The target was translation initiation factor 5A from Hyperthermus butylicus.

Target sequence: MSVTYATLGELKVGSYIVIDGEPCRIVEMSKAKTGKHGSAKAHVVAVCLFSGNKKTLTAPVDARVEVPIIDKRIGQVIADMGDMVQIMDMETYETFEVEKPKDEDLKSKLQPGVEVEYWVVMGRYMITRVRGAPKS

Starting minibinder: QWNFTFAQFELVLELAEIAQDFWDKVEAEEPNLTPEEFEAYMKKLMGILYGHLVEKEVSEADTKLLMAFMYEVNGNFGEFLFEDAEEAAADQ

Folding the sequences together gives this model.
Amino acid sequence: MSVTYATLGELKVGSYIVIDGEPCRIVEMSKAKTGKHGSAKAHVVAVCLFSGNKKTLTAPVDARVEVPIIDKRIGQVIADMGDMVQIMDMETYETFEVEKPKDEDLKSKLQPGVEVEYWVVMGRYMITRVRGAPKS
Amino acid sequence: QWNFTFAQFELVLELAEIAQDFWDKVEAEEPNLTPEEFEAYMKKLMGILYGHLVEKEVSEADTKLLMAFMYEVNGNFGEFLFEDAEEAAADQ
């Protein structure tokens, strides 16, 4: 299962939401009433996790929306492939290639043996943290 | 396209929470906010956000990027506010 469901009004700044099939994180949310008999509306501004695109959504606060499931995992770097690293999941031992993060501080720490925290979101991967120095 | 590093994005969320608190207070005190008043509050908010980044010793390059983003996001909020009011008035 790659998504779950919530009503738009349950979300806030920092929450995750799917917009146009992309997982995004909310950076602004505001509510407005449409007349005395209209339902309240919310305006959401979010930044997509992988593309970096800014997206907006305006919908009733009771609208059903998709919320991406963030699967947080621990992996170990086993190869440096230039723009990519090969990591092995420490629970499943599966291996796969992941783009290096843009953070120069994180990127510079990626070498074989280093443990990383990474996310699986709607079938895509991102390295989010280096958990420390390589273990012997 | 806003390709934030993870560290930059954490700062964005900090600023976004400050901005959300700011606008919540303004909306509580100013139920009939005009576009002119909005611009005045917008300038005040940008000063607050800039001060926060300076206090955290954020680099000049990151400060420029984050301030530009926050200016755009909070400008979109203004557009939302006044667009809905115009639609409501047109329905009258």
């Amino acid at each position: 299962m790659s998504v779950t469901y919530a009503t738009l009004g349950e979300l806030k700044v920092g929450s995750y939401i799917v917009i146009d099939g992309e997982p995004c994180r909310i950076v602004e949310m505001s509510k407005a009433k449409t007349g005395k008999h209209g339902s309240a509306k919310a305006h959401v501004v979010a930044v997509c996790l992988f593309s970096g695109n800014k997206k907006t959504l305006t919908a009733p606060v009771d609208a059903r929306v998709e919320v991406p499931i963030i699967d947080k995992r621990i992996g170990q770097v086993i190869a440096d492939m230039g723009d990519m690293v090969q990591i092995m999941d420490m629970e499943t031992y599966e291996t796969f290639e992941v783009e290096k993060p843009k953070d120069e501080d994180l990127k510079s720490k990626l070498q074989p043996g280093v443990e990383v925290e990474y996310w699986v979101v709607m079938g895509r991967y991102m390295i989010t943290r280096v958990r420390g120095a390589p273990k012997s | 396209q806003w390709n934030f590093t993870f560290a930059q994005f954490e700062l964005v969320l900090e600023l976004a929470e400050i901005a959300q608190d700011f606008w919540d207070k303004v909306e509580a005190e100013e139920p009939n906010l005009t576009p002119e008043e909005f611009e005045a509050y917008m300038k005040k908010l940008m000063g607050i956000l800039y001060g926060h980044l300076v206090e955290k010793e954020v680099s000049e390059a990151d400060t420029k990027l984050l301030m530009a983003f926050m200016y755009e996001v909070n400008g979109n909020f203004g557009e939302f506010l006044f667009e809905d009011a115009e639609e409501a008035a047109a329905d009258q």

All structures and effects on binding here were computed rather than measured, and may be mistaken.

## Step 1: Position 1

Q to E at position 1, in the binder's N-terminal loop, left predicted binding about the same. Either residue only grazed target S51, G52 and N53. The starting design remained the baseline.

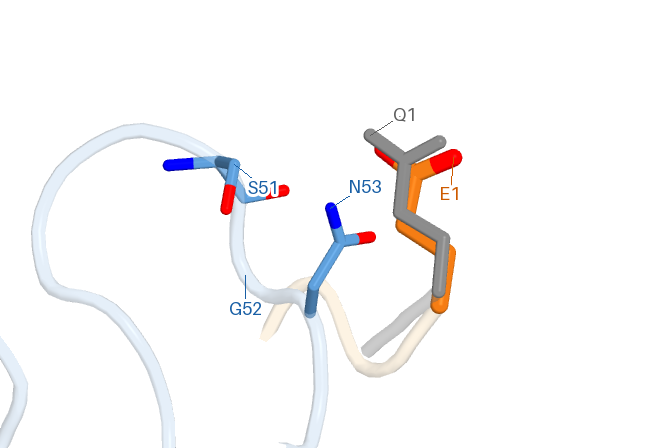
Q to E at position 1, old side chain gray and new orange, with target S51, G52 and N53 in blue. The close-ups each come from a single predicted structure, whose polar contacts are dashed; a bond that most other predictions lack is treated as absent in the text.

## Step 2: Position 3

N to E at position 3, in the same loop, was predicted to weaken binding. N3 had brushed target S51 and G52, whereas E3 formed a salt bridge with target K102. That apparent gain left the result unexplained.

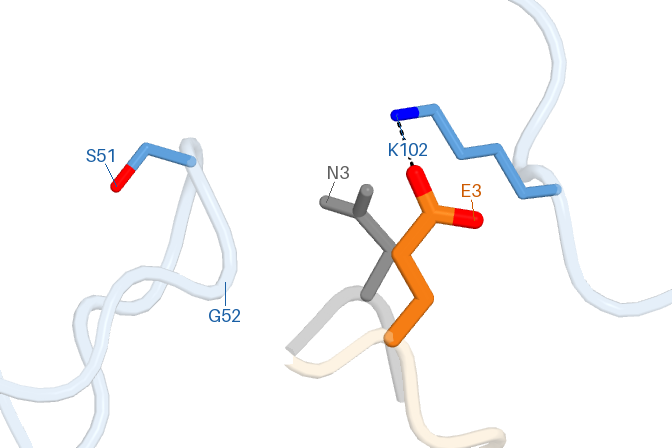
N to E at position 3, with target S51, G52 and K102.

## Step 3: Positions 20, 69, 73 and 84

Q to Y at position 20, F to M at 69, V to Y at 73 and D to E at 84 made a far poorer predicted binder. Q20 in helix 1 had hydrogen-bonded to the target's M29 backbone, while F69 and V73 in helix 3 covered target V27, E28, V45 and V47. The new complex could not be modelled reliably, and no single change could be blamed.

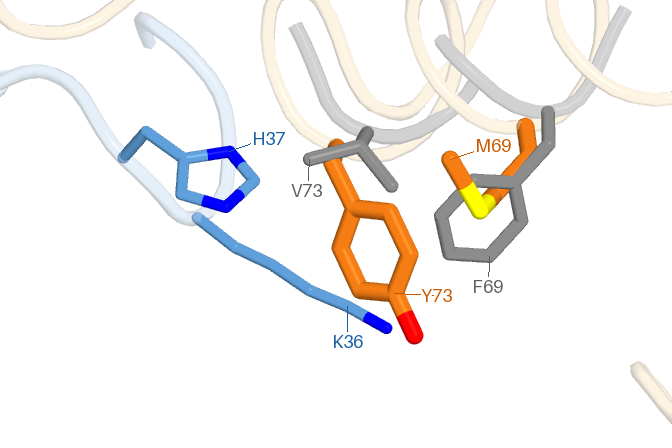
V to Y at 73 and F to M at 69, with target K36 and H37 and the old binder superposed on the new pose.

## Step 4: Position 84

D to Y at position 84, in helix 3, was expected to leave affinity much as it was. D84 had no lasting target partner, and the tyrosine reached target T34, K41 and T58 without evident benefit. The change was not kept.

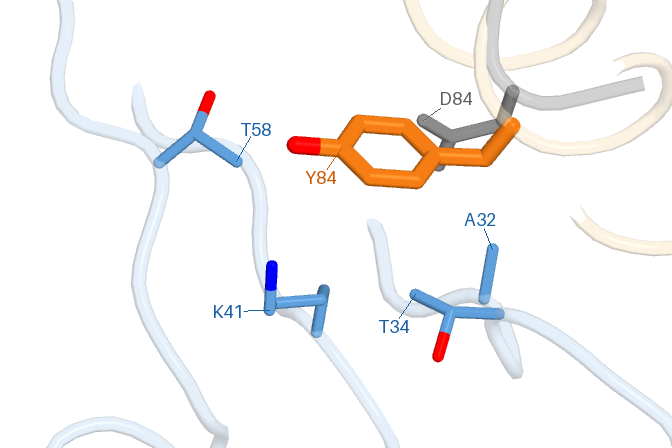
D to Y at position 84, with target A32, T34, K41 and T58.

## Step 5: Position 69

With F to W at position 69, the design was predicted to bind far more weakly. The larger ring still met target V27 and V47 and added V45 and K54, but binder W2, F6 and A16 each lost a contact. Its bulk may have shifted how the binder sat on the target's strands.

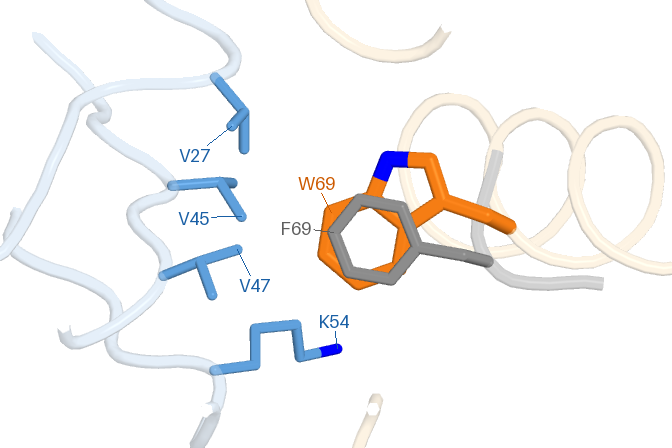
F to W at position 69, with target V27, V45, V47 and K54.

## Step 6: Position 80

F to H at position 80, in helix 3, was predicted to strengthen binding and entered the baseline. Histidine stayed against target H43 but gave up S30, while binder D84 gained a salt bridge with target K41. The benefit may have come through that neighbouring charge pair.

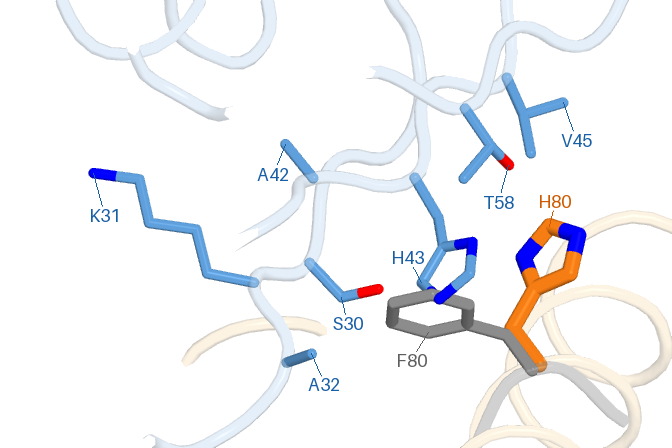
F to H at position 80, with target residues including S30 and H43.

## Step 7: Position 77

F to N at position 77, in helix 3, was expected to reduce affinity. The ring had lain across target E28 and S30; asparagine offered a hydrogen bond to S30 instead. That probably did not repay the lost packing, and binder N76 also lost its bond to target K54.

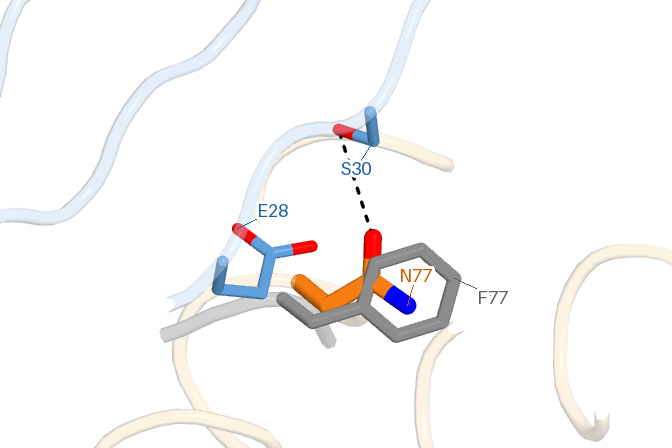
F to N at position 77, with target E28 and S30.

## Step 8: Position 84

D to M at position 84 gave a much poorer predicted binder. In this baseline, D84 paired with target K41 and hydrogen-bonded to H43, while methionine kept only the contact with A32. Aspartate had been dispensable in step 4, so it apparently mattered once it had polar partners.

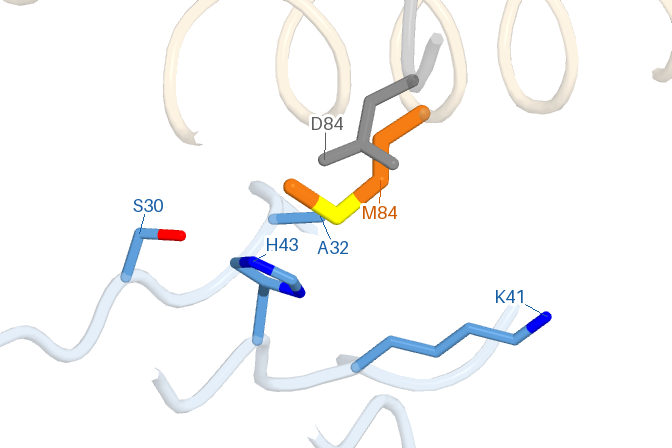
D to M at position 84, with target S30, A32, K41 and H43.

## Step 9: Position 77

F to P at position 77 was predicted to weaken binding greatly. Contact with target E28 and S30 vanished, and binder N76, H80 and D84 lost interactions too. Proline lacks the backbone NH that a helix uses for hydrogen bonding, so it probably distorted helix 3.

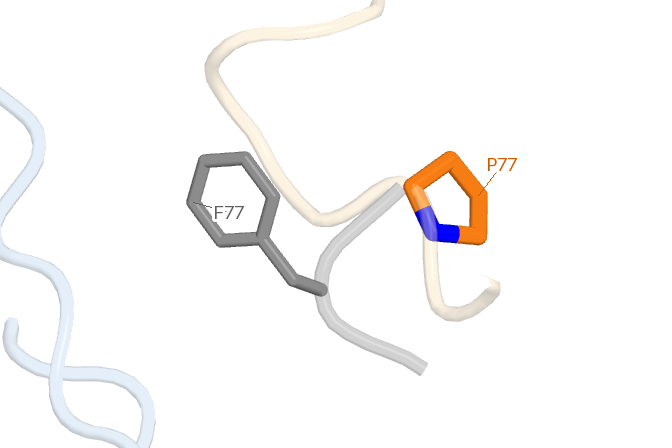
F to P at position 77, with the old binder superposed on the new pose and no target residue near enough to draw.

## Step 10: Positions 76, 77, 80 and 91

N to E at position 76, F to R at 77, H to F at 80 and D to N at 91 were together expected to enhance affinity. All four entered the baseline, reversing step 6.

E76 turned a hydrogen bond with target K54 into a salt bridge and also reached H43 and V45. R77 stayed against target S30, paired with E28 and bonded to the M29 backbone. F80 spread beyond target H43 to S30 through A32, K41, A42 and T58, while position 91 lost a faint contact with target H37. Matching the charges of K54 and E28 plausibly helped, though no change was isolated.

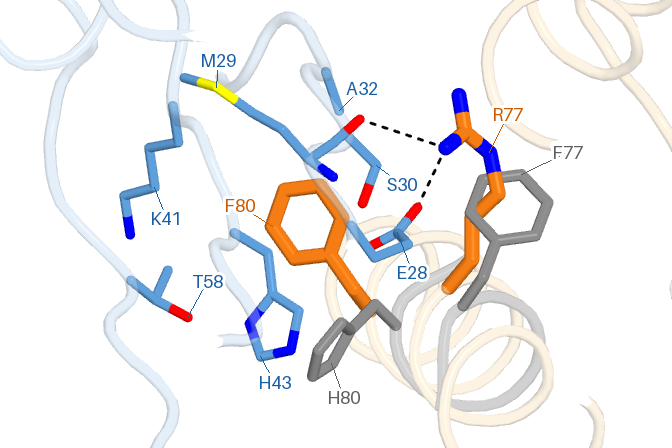
H to F at 80 and F to R at 77, with target residues including E28, M29, S30 and H43.

## Step 11: Position 76

After E to V at position 76, the design was predicted to bind slightly more weakly. Valine retained contact with target V45 but could neither pair with K54 nor hydrogen-bond to H43, suggesting a modest contribution from the carboxylate.

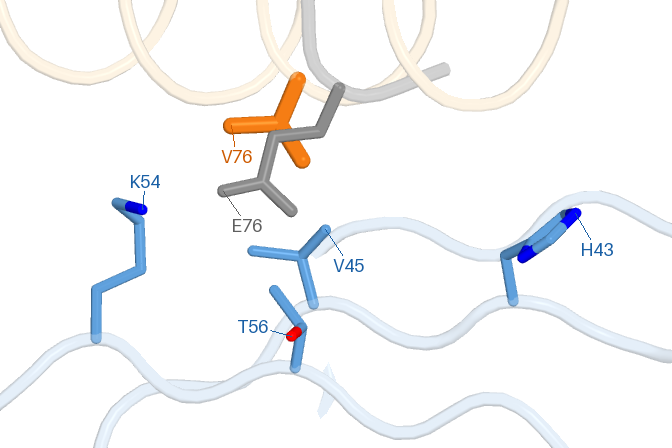
E to V at position 76, with target H43, V45, K54 and T56.

## Step 12: Position 9

F to Y at position 9, in helix 1, made a poorer predicted binder. F9 had rested against target R25, V27 and V47. Tyrosine left the first two, lying against V47 and L49 and bonding to the V47 backbone. Accommodating its hydroxyl may have displaced the ring.

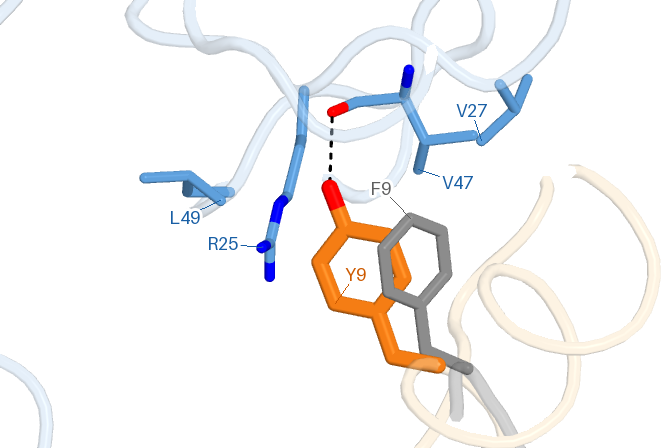
F to Y at position 9, with target R25, V27, V47 and L49.

## Step 13: Position 2

W to E at position 2 made little difference to predicted affinity and was not kept. W2 had bonded to target G52 through its backbone, whereas E2 only skimmed target K102. Binder N3 gained bonds to the backbone of target F50 and G52, so the loop may have compensated.

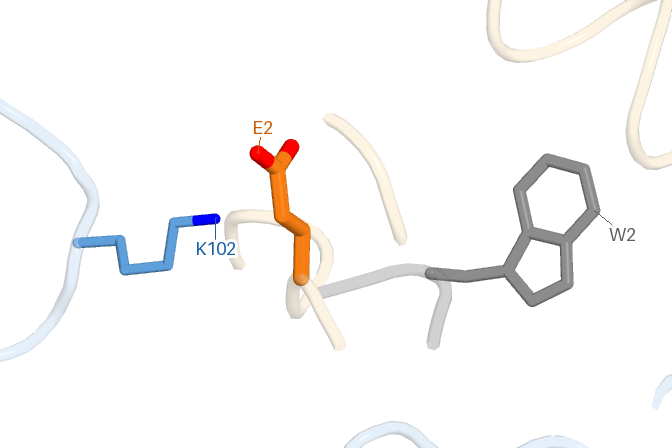
W to E at position 2, with target K102 and the old binder superposed on the new pose.

## Step 14: Positions 5, 6, 17 and 74

T to E at position 5, F to K at 6, E to Q at 17 and N to K at 74 were jointly predicted to weaken binding. E5 put a negative charge beside target D103. Early in helix 1, K6 kept a backbone bond to D103 but lost the ring's contacts with target P101, L106, M126 and T128. These costs may have outweighed a new salt bridge from K74 to target E28; position 17 stayed peripheral.

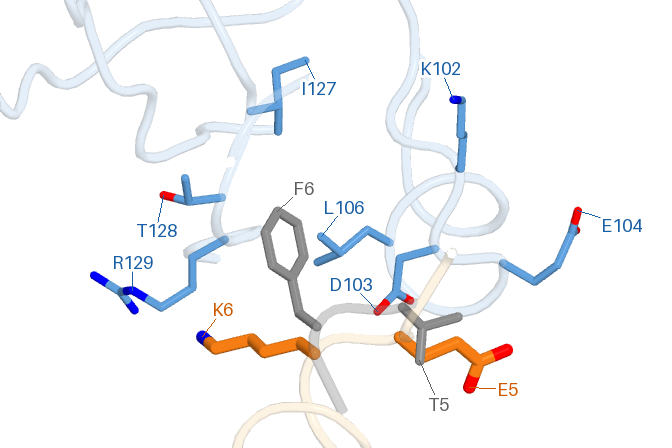
F to K at 6 and T to E at 5, with target residues including D103, L106 and T128.

## Step 15: Position 76

With E to D at position 76, the design was predicted to bind about as tightly, and E76 stayed. The shorter acid lost target H43 and V45 but kept the salt bridge to K54. Alongside step 11, this suggested that charge mattered more than reach.

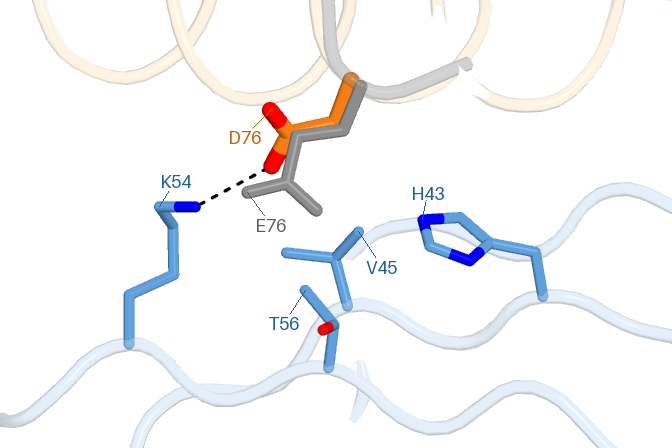
E to D at position 76, with target H43, V45, K54 and T56.

## Step 16: Positions 3, 73, 80 and 84

N to Y at position 3, V to L at 73, F to V at 80 and D to S at 84 were expected to reduce affinity sharply. Y3 and L73 preserved their predecessors' partners, and position 84 remained marginal. V80, however, reached only target H43 out of the broad patch that F80 had covered, making it the likeliest, though unproven, cause.

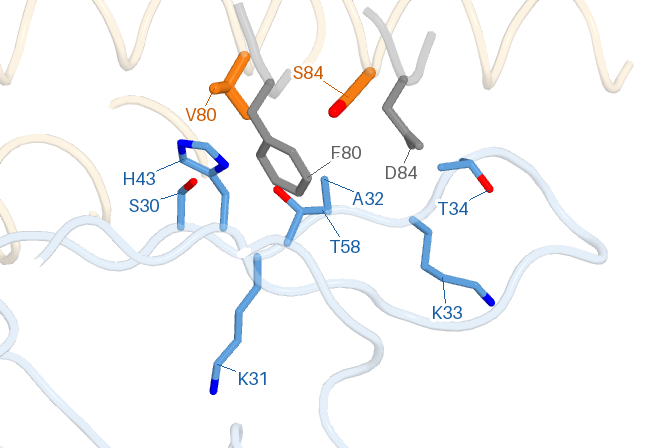
F to V at 80 and D to S at 84, with target S30 through T34, H43 and T58.

## Step 17: Positions 76, 77, 80 and 84

E to P at position 76, R to Q at 77, F to H at 80 and D to R at 84 produced a far poorer predicted binder. Its placement was too uncertain to read new contacts. The changes removed the charged partners of target K54 and E28 and put proline into helix 3, either of which could have contributed.

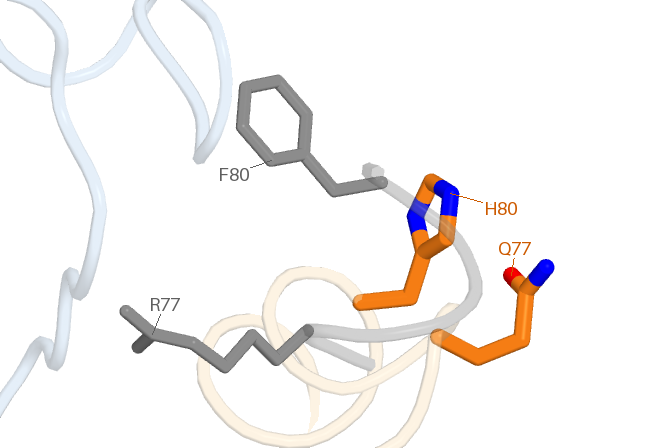
F to H at 80 and R to Q at 77, with the old binder superposed on the new pose and no target residue near enough to draw.

## Step 18: Positions 6, 7, 20 and 84

With F to E at position 6, A to H at 7, Q to F at 20 and D to L at 84, the design was predicted to bind more weakly. E6 gave up the packing around target M126 and T128, H7 lost a backbone bond to target D103, and F20 could not replace glutamine's bond to target M29. L84 settled against target A32 and T34, apparently too little to compensate.

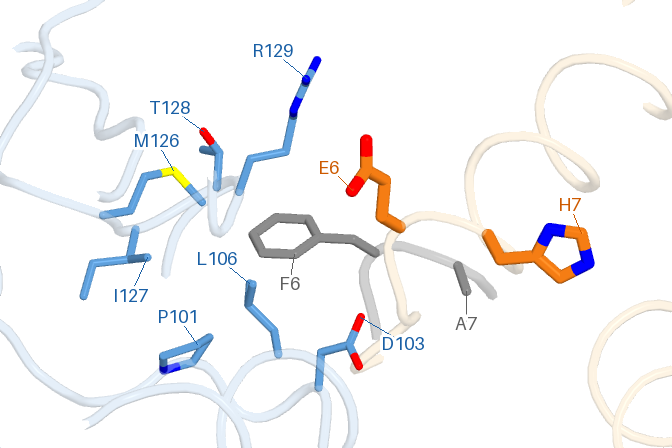
F to E at 6 and A to H at 7, with target residues including D103, M126 and T128.

## Step 19: Position 9

F to Q at position 9 was predicted to strengthen binding and was kept. Glutamine gave up target R25 and V27, stayed against V47 and hydrogen-bonded to the L49 backbone. The binder's N-terminal loop also rearranged its backbone bonds to target G52 and N53. A flexible amide perhaps reached the target's backbone more comfortably than the rigid tyrosine had.

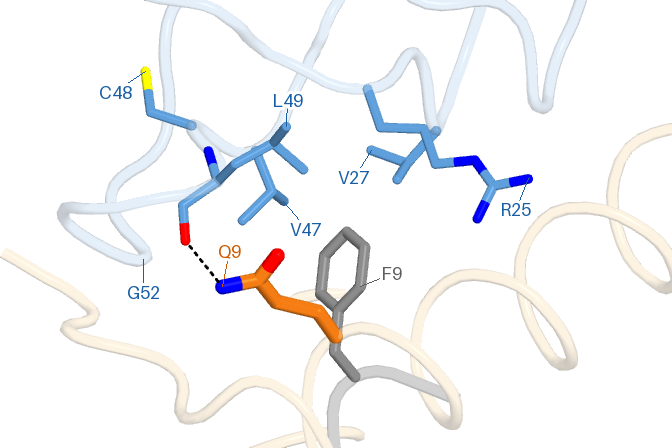
F to Q at position 9, with target R25, V27, V47, C48, L49 and G52.

## What the predictions favored

The design from step 19 was the best overall and a far better predicted binder than the start. It carried F to Q at position 9, N to E at 76, F to R at 77 and D to N at 91.

Final sequence: QWNFTFAQQELVLELAEIAQDFWDKVEAEEPNLTPEEFEAYMKKLMGILYGHLVEKEVSEADTKLLMAFMYEVNGERGEFLFEDAEEAAANQ

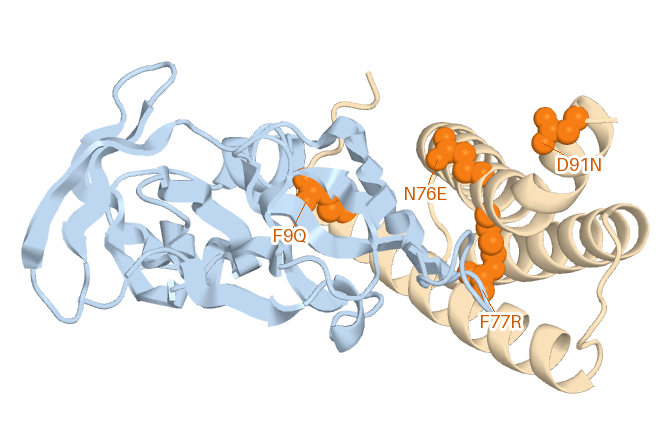
The final complex, target pale blue and binder pale orange, with side chains that differ from the start as orange spheres.

The predictions favored a hydrophobic centre, with binder F4, V12, A16, F69 and V73 over target V27, V45 and V47. Beside it, they favored an acid at binder position 76 for target K54, and glutamine at 9 for the target's L49 backbone. Arginine at 77 facing target E28, and phenylalanine at 6 against target M126 and T128, also appeared useful, though that evidence came from combined changes. Position 80 seemed to need a ring against target H43, histidine or phenylalanine depending on its neighbours.

The predictions disfavored tryptophan at 69, tyrosine at 9, asparagine or proline at 77, and methionine at 84 while the aspartate there was paired with target K41. Less certainly, they also argued against a charged residue at 6, an acid at 5 and a small side chain at 80.